Biochemist: The target is an SCP2 domain-containing protein: MATHQEIKESLMCFLDNYQKNERLKIMNRDWNRVISILVRDNQSQFTMVLEKGVLEIKEGAAQNPDLTVEADSEVLADLFYGDITPTEPYINGTLKILGSEEDILRLDFISLLIWGE

The starting antibody Fv, numbered sequentially along each chain, is: VH: EVQLVQSGAEVKKPGSSVKVSCKASGGSFRRSAISWVRQAPGQGLEWMGVILVLYGLTNYAQKFQGRVTITADESTSTAYMELSSLRSEDTAVYYCARRIRISGGIRTIYWGQGTLVTVSS VL: NFMLTQPHSVSESPGKTVTISCTRSSGDIGSYRVQWYQQRPGSAPTTVIYEDTNRQSGVPDRFSGSIDSSSNSASLTISGLKTEDEADYYCQSYRGGNFIAVFGGGTKLTVL

Co-folded model of the target and the binder:
Amino acid sequence: MATHQEIKESLMCFLDNYQKNERLKIMNRDWNRVISILVRDNQSQFTMVLEKGVLEIKEGAAQNPDLTVEADSEVLADLFYGDITPTEPYINGTLKILGSEEDILRLDFISLLIWGE
Amino acid sequence: EVQLVQSGAEVKKPGSSVKVSCKASGGSFRRSAISWVRQAPGQGLEWMGVILVLYGLTNYAQKFQGRVTITADESTSTAYMELSSLRSEDTAVYYCARRIRISGGIRTIYWGQGTLVTVSS
Amino acid sequence: NFMLTQPHSVSESPGKTVTISCTRSSGDIGSYRVQWYQQRPGSAPTTVIYEDTNRQSGVPDRFSGSIDSSSNSASLTISGLKTEDEADYYCQSYRGGNFIAVFGGGTKLTVL
């Protein structure tokens, strides 16, 4: 089980890699979303805010998120460090994402652009 | 202490298959990424593929796609690499390498002792 | 696909400092974790540096790893060089995330 601090560090890693990618910032300029991240096994909560292509990480869950991402701490750490892609955990249910189908597919694409070639 | 122990050396005929085992001790086997890496005589290290044990997710180097199968058995904490359609060029020492999380998001790699596979007619 | 390029060999005298480079041909080296392995003749590789800069337990502090974003390279530095440091050294990084591995060609370090 990863700790709150370890999940926070994984989110900072994800943020750093997002910020290096100018295509992502351009692609997401009009995609404004609030994403709650719920860590099932240690009760940690975080918020990712995308606004005008800029990604920001906050402590705690959002009250009215556009999407909610829920998984155990080890799955979330692996995802944000780029050790796995979200596809397999999503298909098998270990990663749960609540939101519109279009928004969920966008999250998957963002992950591919950060770690893809 | 984390330790990887591989099966013993093998001599194989061209066209046959080999299955090398890698038994892990210490830490959580389930949270391991187990890679297989080979080294032909006088050559460098060549990555063959990986299994992410928790997810059962495999990825193979394109050179070995279709010939290699990597599996893991959680009940025995053992990973396996099977290479089929062996050729003389497959003569090498085969290593398992285990990536394990040691402190939060920080991971390190431990190596097995190697398994010599000789393919000769 | 990308390459990790290392010098084929380096040599240096005992007590001196040597640096072994590892240059990534495409993609940002700072986005992927870099490991360094030592392999003595007839032996399995052992980890010296993991995740860019961390020394494996039992590795002397005269071994250090670094990342240089401007040259898109990683480096292994060995100060106070000893004859027992004579070995092959491999860098390793990733593509497509931190699980599809690519190895450098290796560097033979000779201590004269």

Structural biologist: All structures and outcomes here are computed predictions, so real binding may differ.

Biochemist: Does binding rise after mutating light-chain Gly96 to Leu?

Structural biologist: No, predicted binding stays flat. Glycine grazes target Trp115 and Glu117, and leucine adds only glancing contacts. Elsewhere, heavy-chain Gly104 gains a hydrogen bond and light-chain Tyr32 loses one, perhaps an even trade. The starting sequence remains the working design.

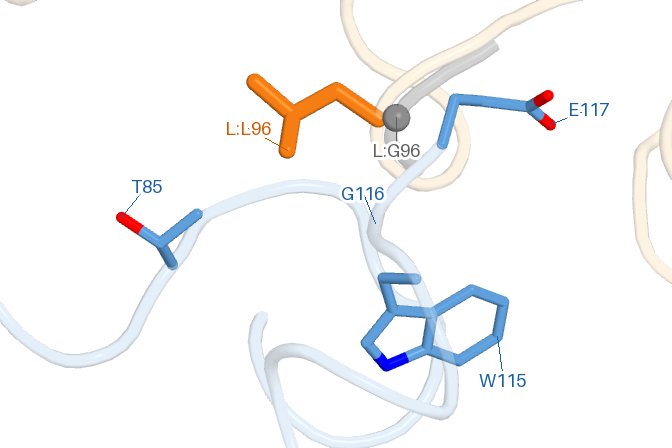
Light-chain Gly96 (gray) to Leu (orange), with target Thr85, Trp115, Gly116 and Glu117 in blue. In every panel, a dashed line is a polar contact in that particular model; some don't hold up in repeat predictions, and the text doesn't count them.

Biochemist: Does light-chain Ser31 to Asp hurt binding?

Structural biologist: Yes, the prediction is far worse. Serine only brushes target Asn17 and Trp115, and the variant has no reliable modelled pose. Added negative charge may be unwelcome against this acidic target.

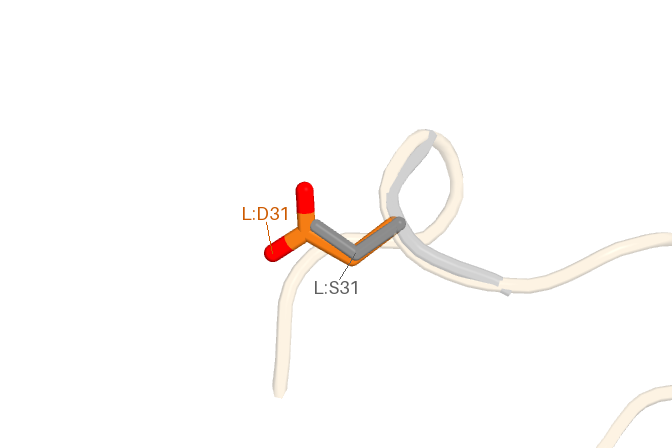
Light-chain Ser31 to Asp, with the old binder overlaid on the new pose.

Biochemist: In which direction do heavy-chain Gly104 to Arg, light-chain Tyr32 to Ser and light-chain Gly97 to Val together push binding?

Structural biologist: Sharply downward, in the model. The original residues all make hydrogen bonds: Gly104 to target Glu6, and Tyr32 and Gly97 to the backbone of target Trp115. The variant's placement is uncertain, and this combination cannot single out a culprit.

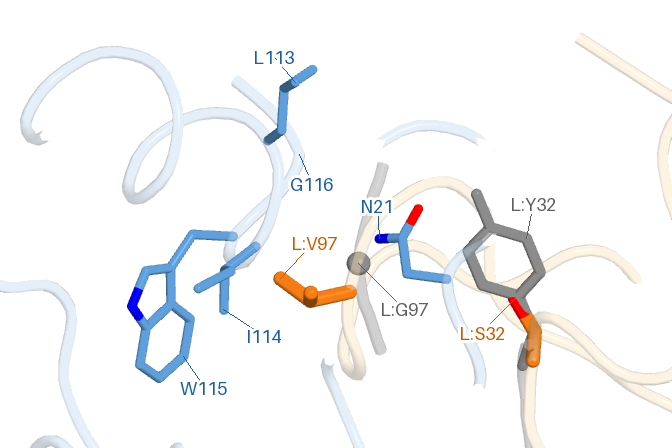
Light-chain Gly97 to Val and Tyr32 to Ser near target Asn21, Ile114 and Trp115, with the old binder overlaid on the new pose.

Biochemist: What would you anticipate from heavy-chain Ser103 to Tyr?

Structural biologist: A large predicted decline. Serine just reaches target Glu6. A bulky ring may not fit this part of CDR-H3, though there is no dependable pose to confirm that.

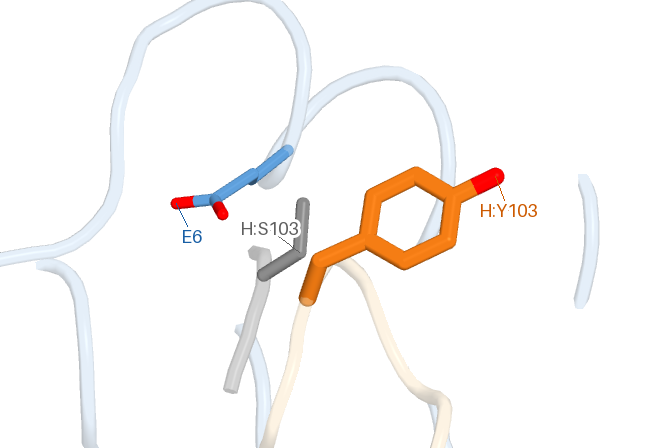
Heavy-chain Ser103 to Tyr, beside target Glu6.

Biochemist: True or false: a variant combining heavy-chain Ser103 to Pro, light-chain Arg33 to Tyr and light-chain Gly97 to Pro binds about as well as the working design?

Structural biologist: False; it is expected to bind far worse, and its docking is unresolved. Tyrosine cannot replace Arg33's salt bridge to target Asp83, and prolines could distort both loops, including Gly97's backbone bond to target Trp115. Any of these might contribute.

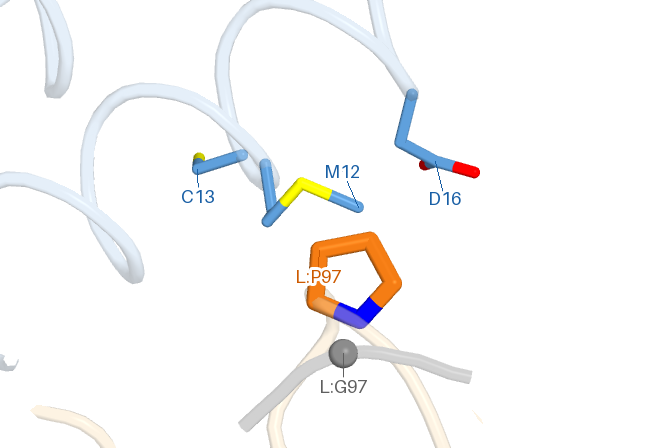
Light-chain Gly97 to Pro near target Met12, Cys13 and Asp16, with the old binder overlaid on the new pose.

Biochemist: Does binding rise after heavy-chain Tyr55 to Asn?

Structural biologist: No, computed binding falls steeply. Tyrosine hydrogen-bonds to target Asp78 and rests against both that residue and target Ile84. Asparagine yields no trustworthy pose and is probably too short to do both jobs.

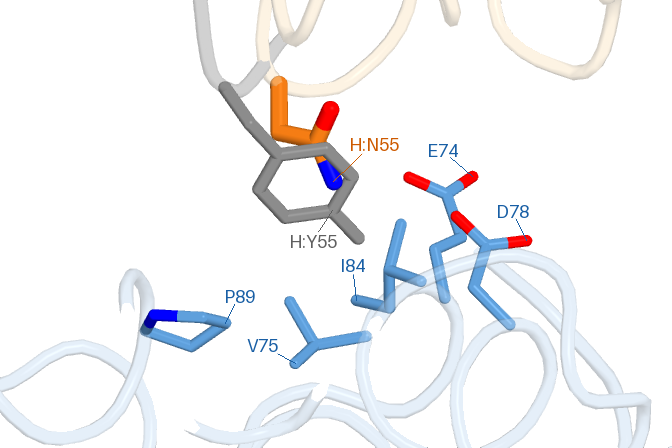
Heavy-chain Tyr55 to Asn, with target Glu74, Asp78 and Ile84.

Biochemist: Does light-chain Arg95 to Pro hurt?

Structural biologist: Yes, badly, according to the prediction. Arginine lies against target Glu117, whereas the proline variant cannot be placed reliably. Losing a positive charge there or constraining CDR-L3 could explain it.

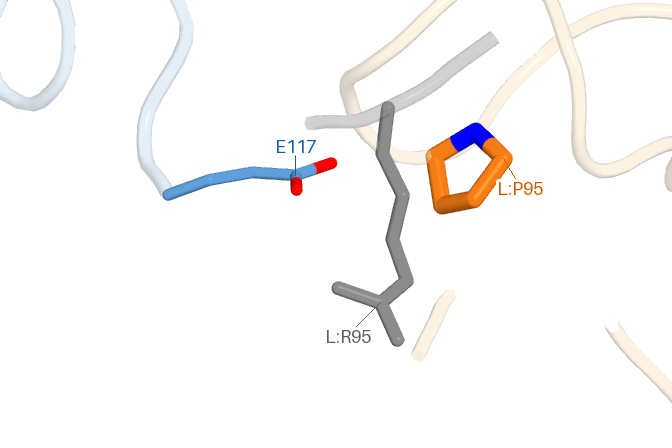
Light-chain Arg95 to Pro, beside target Glu117.

Biochemist: Which way does heavy-chain Gly104 to Arg push binding on its own?

Structural biologist: Far downward in the model, leaving no convincing pose. Glycine's backbone bonds to target Glu6, and the loop may need its small size or flexibility more than a complementary charge. This mutation alone could account for the earlier triple's decline, without clearing the other two.

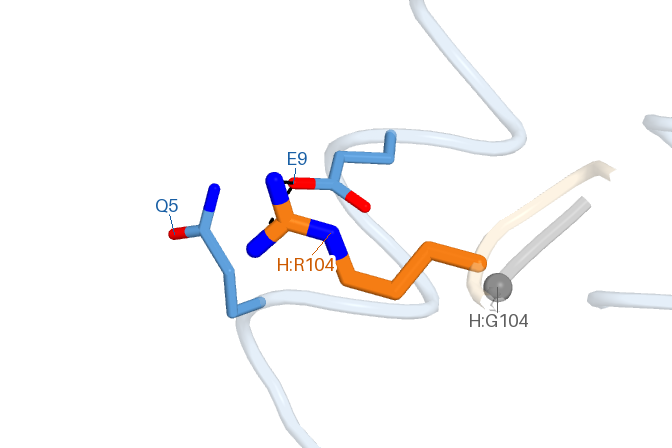
Heavy-chain Gly104 to Arg near target Gln5 and Glu9, with the old binder overlaid on the new pose.

Biochemist: What would you expect from light-chain Phe99 to Lys?

Structural biologist: A predicted improvement. Phenylalanine presses against target Asp83 and Ile84, while lysine only skims target Asp83 and Thr85. Heavy-chain Arg101 also gains a salt bridge to target Glu6. Positive charge seems to suit this acidic neighbourhood better than a ring, and the variant becomes the working design.

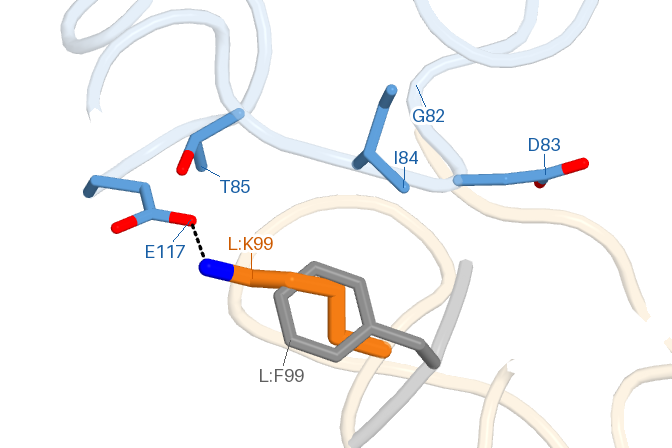
Light-chain Phe99 to Lys, with target Asp83, Ile84, Thr85 and Glu117.

Biochemist: True or false: light-chain Asn98 to Phe leaves binding about equal?

Structural biologist: False; modelled binding is worse. Asparagine hydrogen-bonds to the backbone of target Tyr81 and Gly82. Phenylalanine instead leans on those residues and on target Asp83 and Trp115, while heavy-chain Arg101 loses its bridge to target Glu6. The added packing apparently cannot repay the lost polar bonds.

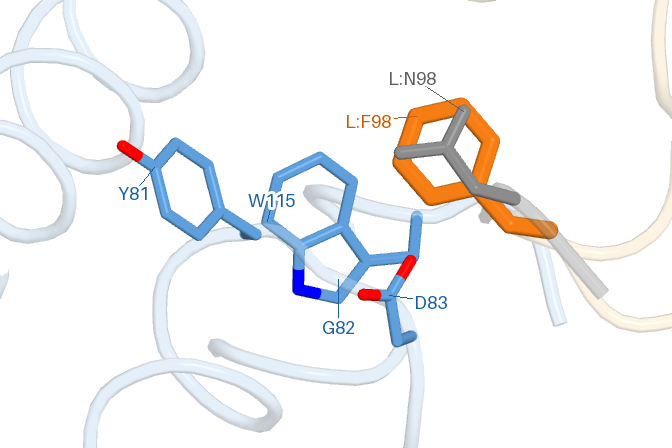
Light-chain Asn98 to Phe, with target Tyr81, Gly82, Asp83 and Trp115.

Biochemist: Does binding rise after heavy-chain Leu54 to Arg?

Structural biologist: Yes, predicted binding rises greatly. Leucine hardly engages target Glu74 and Asp78, but arginine lies along Glu74 and forms a salt bridge with it, the likely source of the gain. Heavy-chain Leu52 and light-chain Asn98 also gain contacts with target Asp83. Arg54 joins the working design.

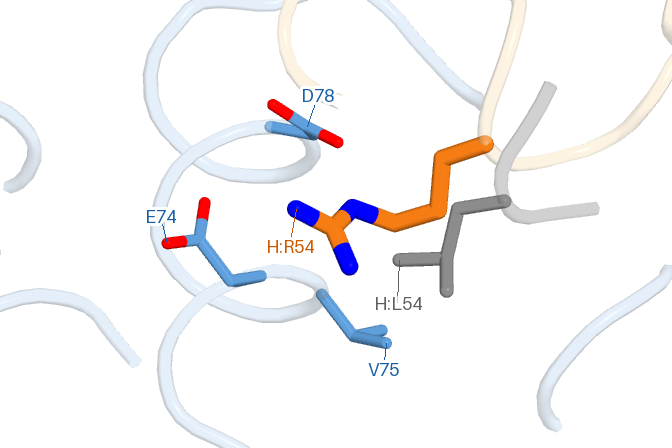
Heavy-chain Leu54 to Arg, with target Glu74, Val75 and Asp78.

Biochemist: Does light-chain Gln56 to Pro hurt?

Structural biologist: No, computed binding is essentially unchanged. Neither residue makes lasting contact with the target from this CDR-L2 position. The working design keeps glutamine.

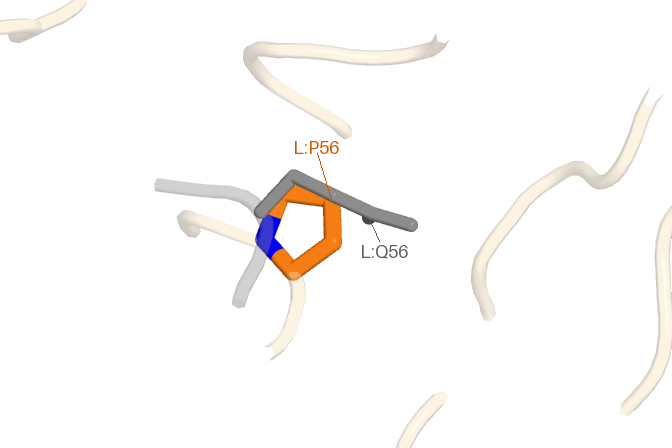
Close-up of light-chain Gln56 to Pro.

Biochemist: In which direction does heavy-chain Tyr55 to Gln push binding?

Structural biologist: Steeply downward, by prediction. Glutamine still sits against target Ile84 but loses the hydrogen bond and packing with target Asp78. A new bridge from heavy-chain Arg54 to that aspartate does not rescue it. As with asparagine, an amide seems a poor substitute for the ring and its hydroxyl.

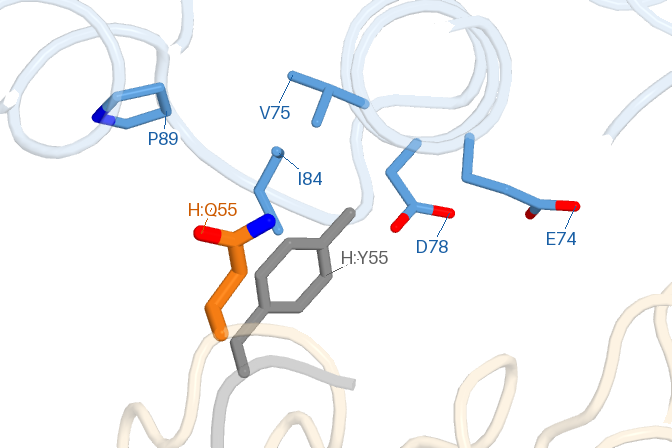
Heavy-chain Tyr55 to Gln, with target Glu74, Asp78 and Ile84.

Biochemist: What would you anticipate from combining heavy-chain Ser28 to Asp, light-chain Gln56 to Pro and light-chain Gly96 to Arg?

Structural biologist: An improvement in modelled binding, so all three enter the working design. Position 96 trades a faint contact with target Trp115 for faint ones with target Gly116 and Glu117, where positive charge may help. Pro56 stays out of contact, and Asp28, unlike serine, approaches target Glu74, an unpromising pairing of like charges. Elsewhere, light-chain Arg33 gains a bridge to target Asp83 as heavy-chain Arg101 loses one to target Asp78. Pro56 is neutral alone, but no single mutation can take the credit.

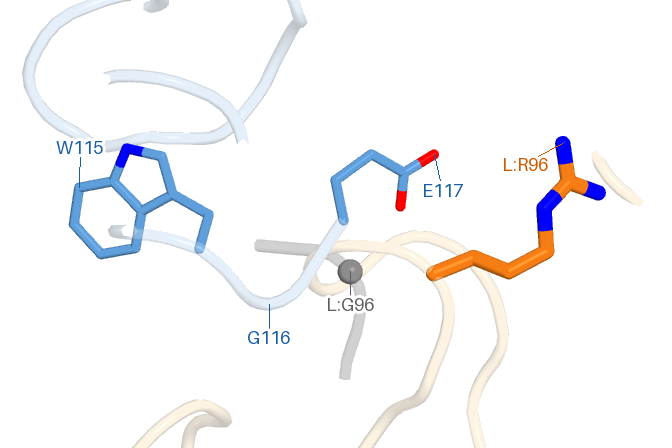
Light-chain Gly96 to Arg, with target Trp115, Gly116 and Glu117.

Biochemist: True or false: the heavy-chain Leu57 to Tyr variant and the working design bind about equally?

Structural biologist: True, in the prediction. Leucine grazes target Glu88, while tyrosine settles against it and target Ile84. The extra contact brings no evident benefit, so leucine stays.

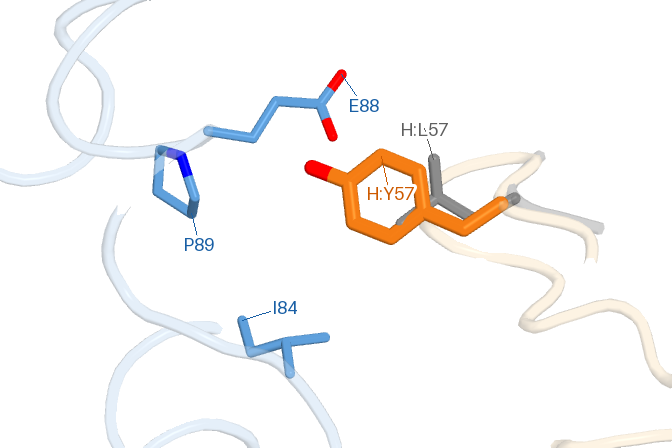
Heavy-chain Leu57 to Tyr, with target Ile84, Glu88 and Pro89.

Biochemist: Does binding rise after heavy-chain Arg31 to Val?

Structural biologist: No, it is expected to fall sharply. Arginine bridges target Glu6 and Glu74, whereas short, neutral valine scarcely reaches Glu74. Heavy-chain Arg101 also swaps its bridge to target Glu6 for one to target Asp78. The lost charge pairs probably outweigh the gains elsewhere.

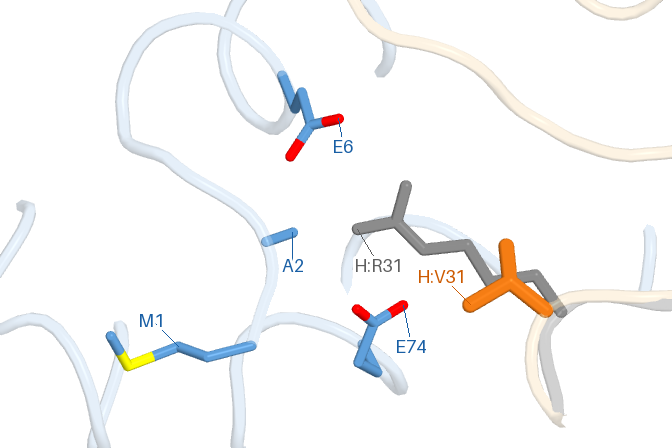
Heavy-chain Arg31 to Val, with target Met1, Ala2, Glu6 and Glu74.

Biochemist: Does heavy-chain Leu52 to His hurt?

Structural biologist: Yes, it lowers predicted binding. Leucine lightly touches target Asp83 and Ile84, and histidine only Asp83. Light-chain Lys99 loses a salt bridge to target Glu117, but other contacts form, so the cause is unclear.

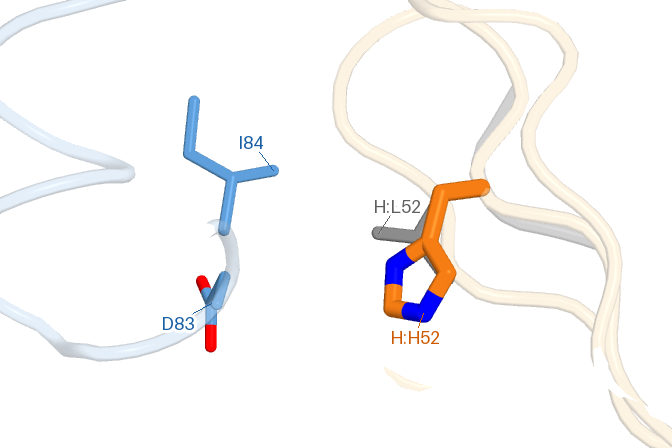
Heavy-chain Leu52 to His, with target Asp83 and Ile84.

Biochemist: Which design is best overall?

Structural biologist: The one carrying heavy-chain Asp28 and Arg54 with light-chain Pro56, Arg96 and Lys99. It has a confidently modelled interface and is predicted to bind far better than the start: VH: EVQLVQSGAEVKKPGSSVKVSCKASGGDFRRSAISWVRQAPGQGLEWMGVILVRYGLTNYAQKFQGRVTITADESTSTAYMELSSLRSEDTAVYYCARRIRISGGIRTIYWGQGTLVTVSS VL: NFMLTQPHSVSESPGKTVTISCTRSSGDIGSYRVQWYQQRPGSAPTTVIYEDTNRPSGVPDRFSGSIDSSSNSASLTISGLKTEDEADYYCQSYRRGNKIAVFGGGTKLTVL

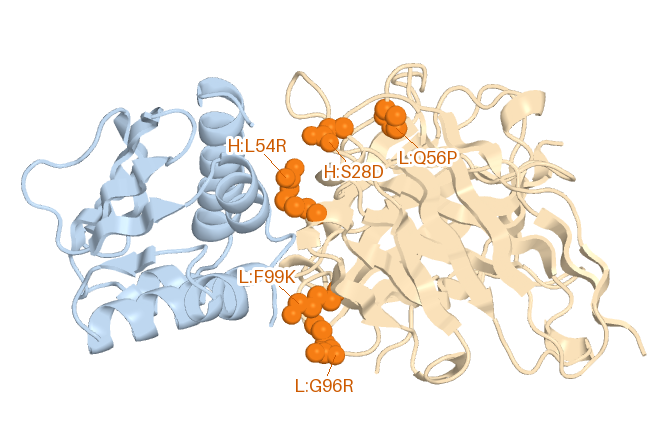
The final complex, with the target pale blue, the binder pale orange and side chains that differ from the start as orange spheres.

Biochemist: What does this target want from a binder?

Structural biologist: The predictions favor well-placed positive side chains facing its acidic surface. Heavy-chain Arg31 and Arg101 pair with target Glu6 and Glu74, and heavy-chain Arg54 joins them at Glu74. Heavy-chain Arg99 and Arg107 and light-chain Arg33 converge on target Asp83, while light-chain Lys99 meets target Glu117. The models also favor a ring and hydroxyl at heavy-chain Tyr55, against target Asp78 and Ile84, and keeping polar Asn98 and charged Arg95 in the light chain.

They disfavor bulk at heavy-chain Ser103 and Gly104, histidine at heavy-chain position 52, aspartate at light-chain position 31 and proline at light-chain position 95. Extra aromatic packing alone brings no predicted gain, and even arginine appears to help only where the loop can accommodate it.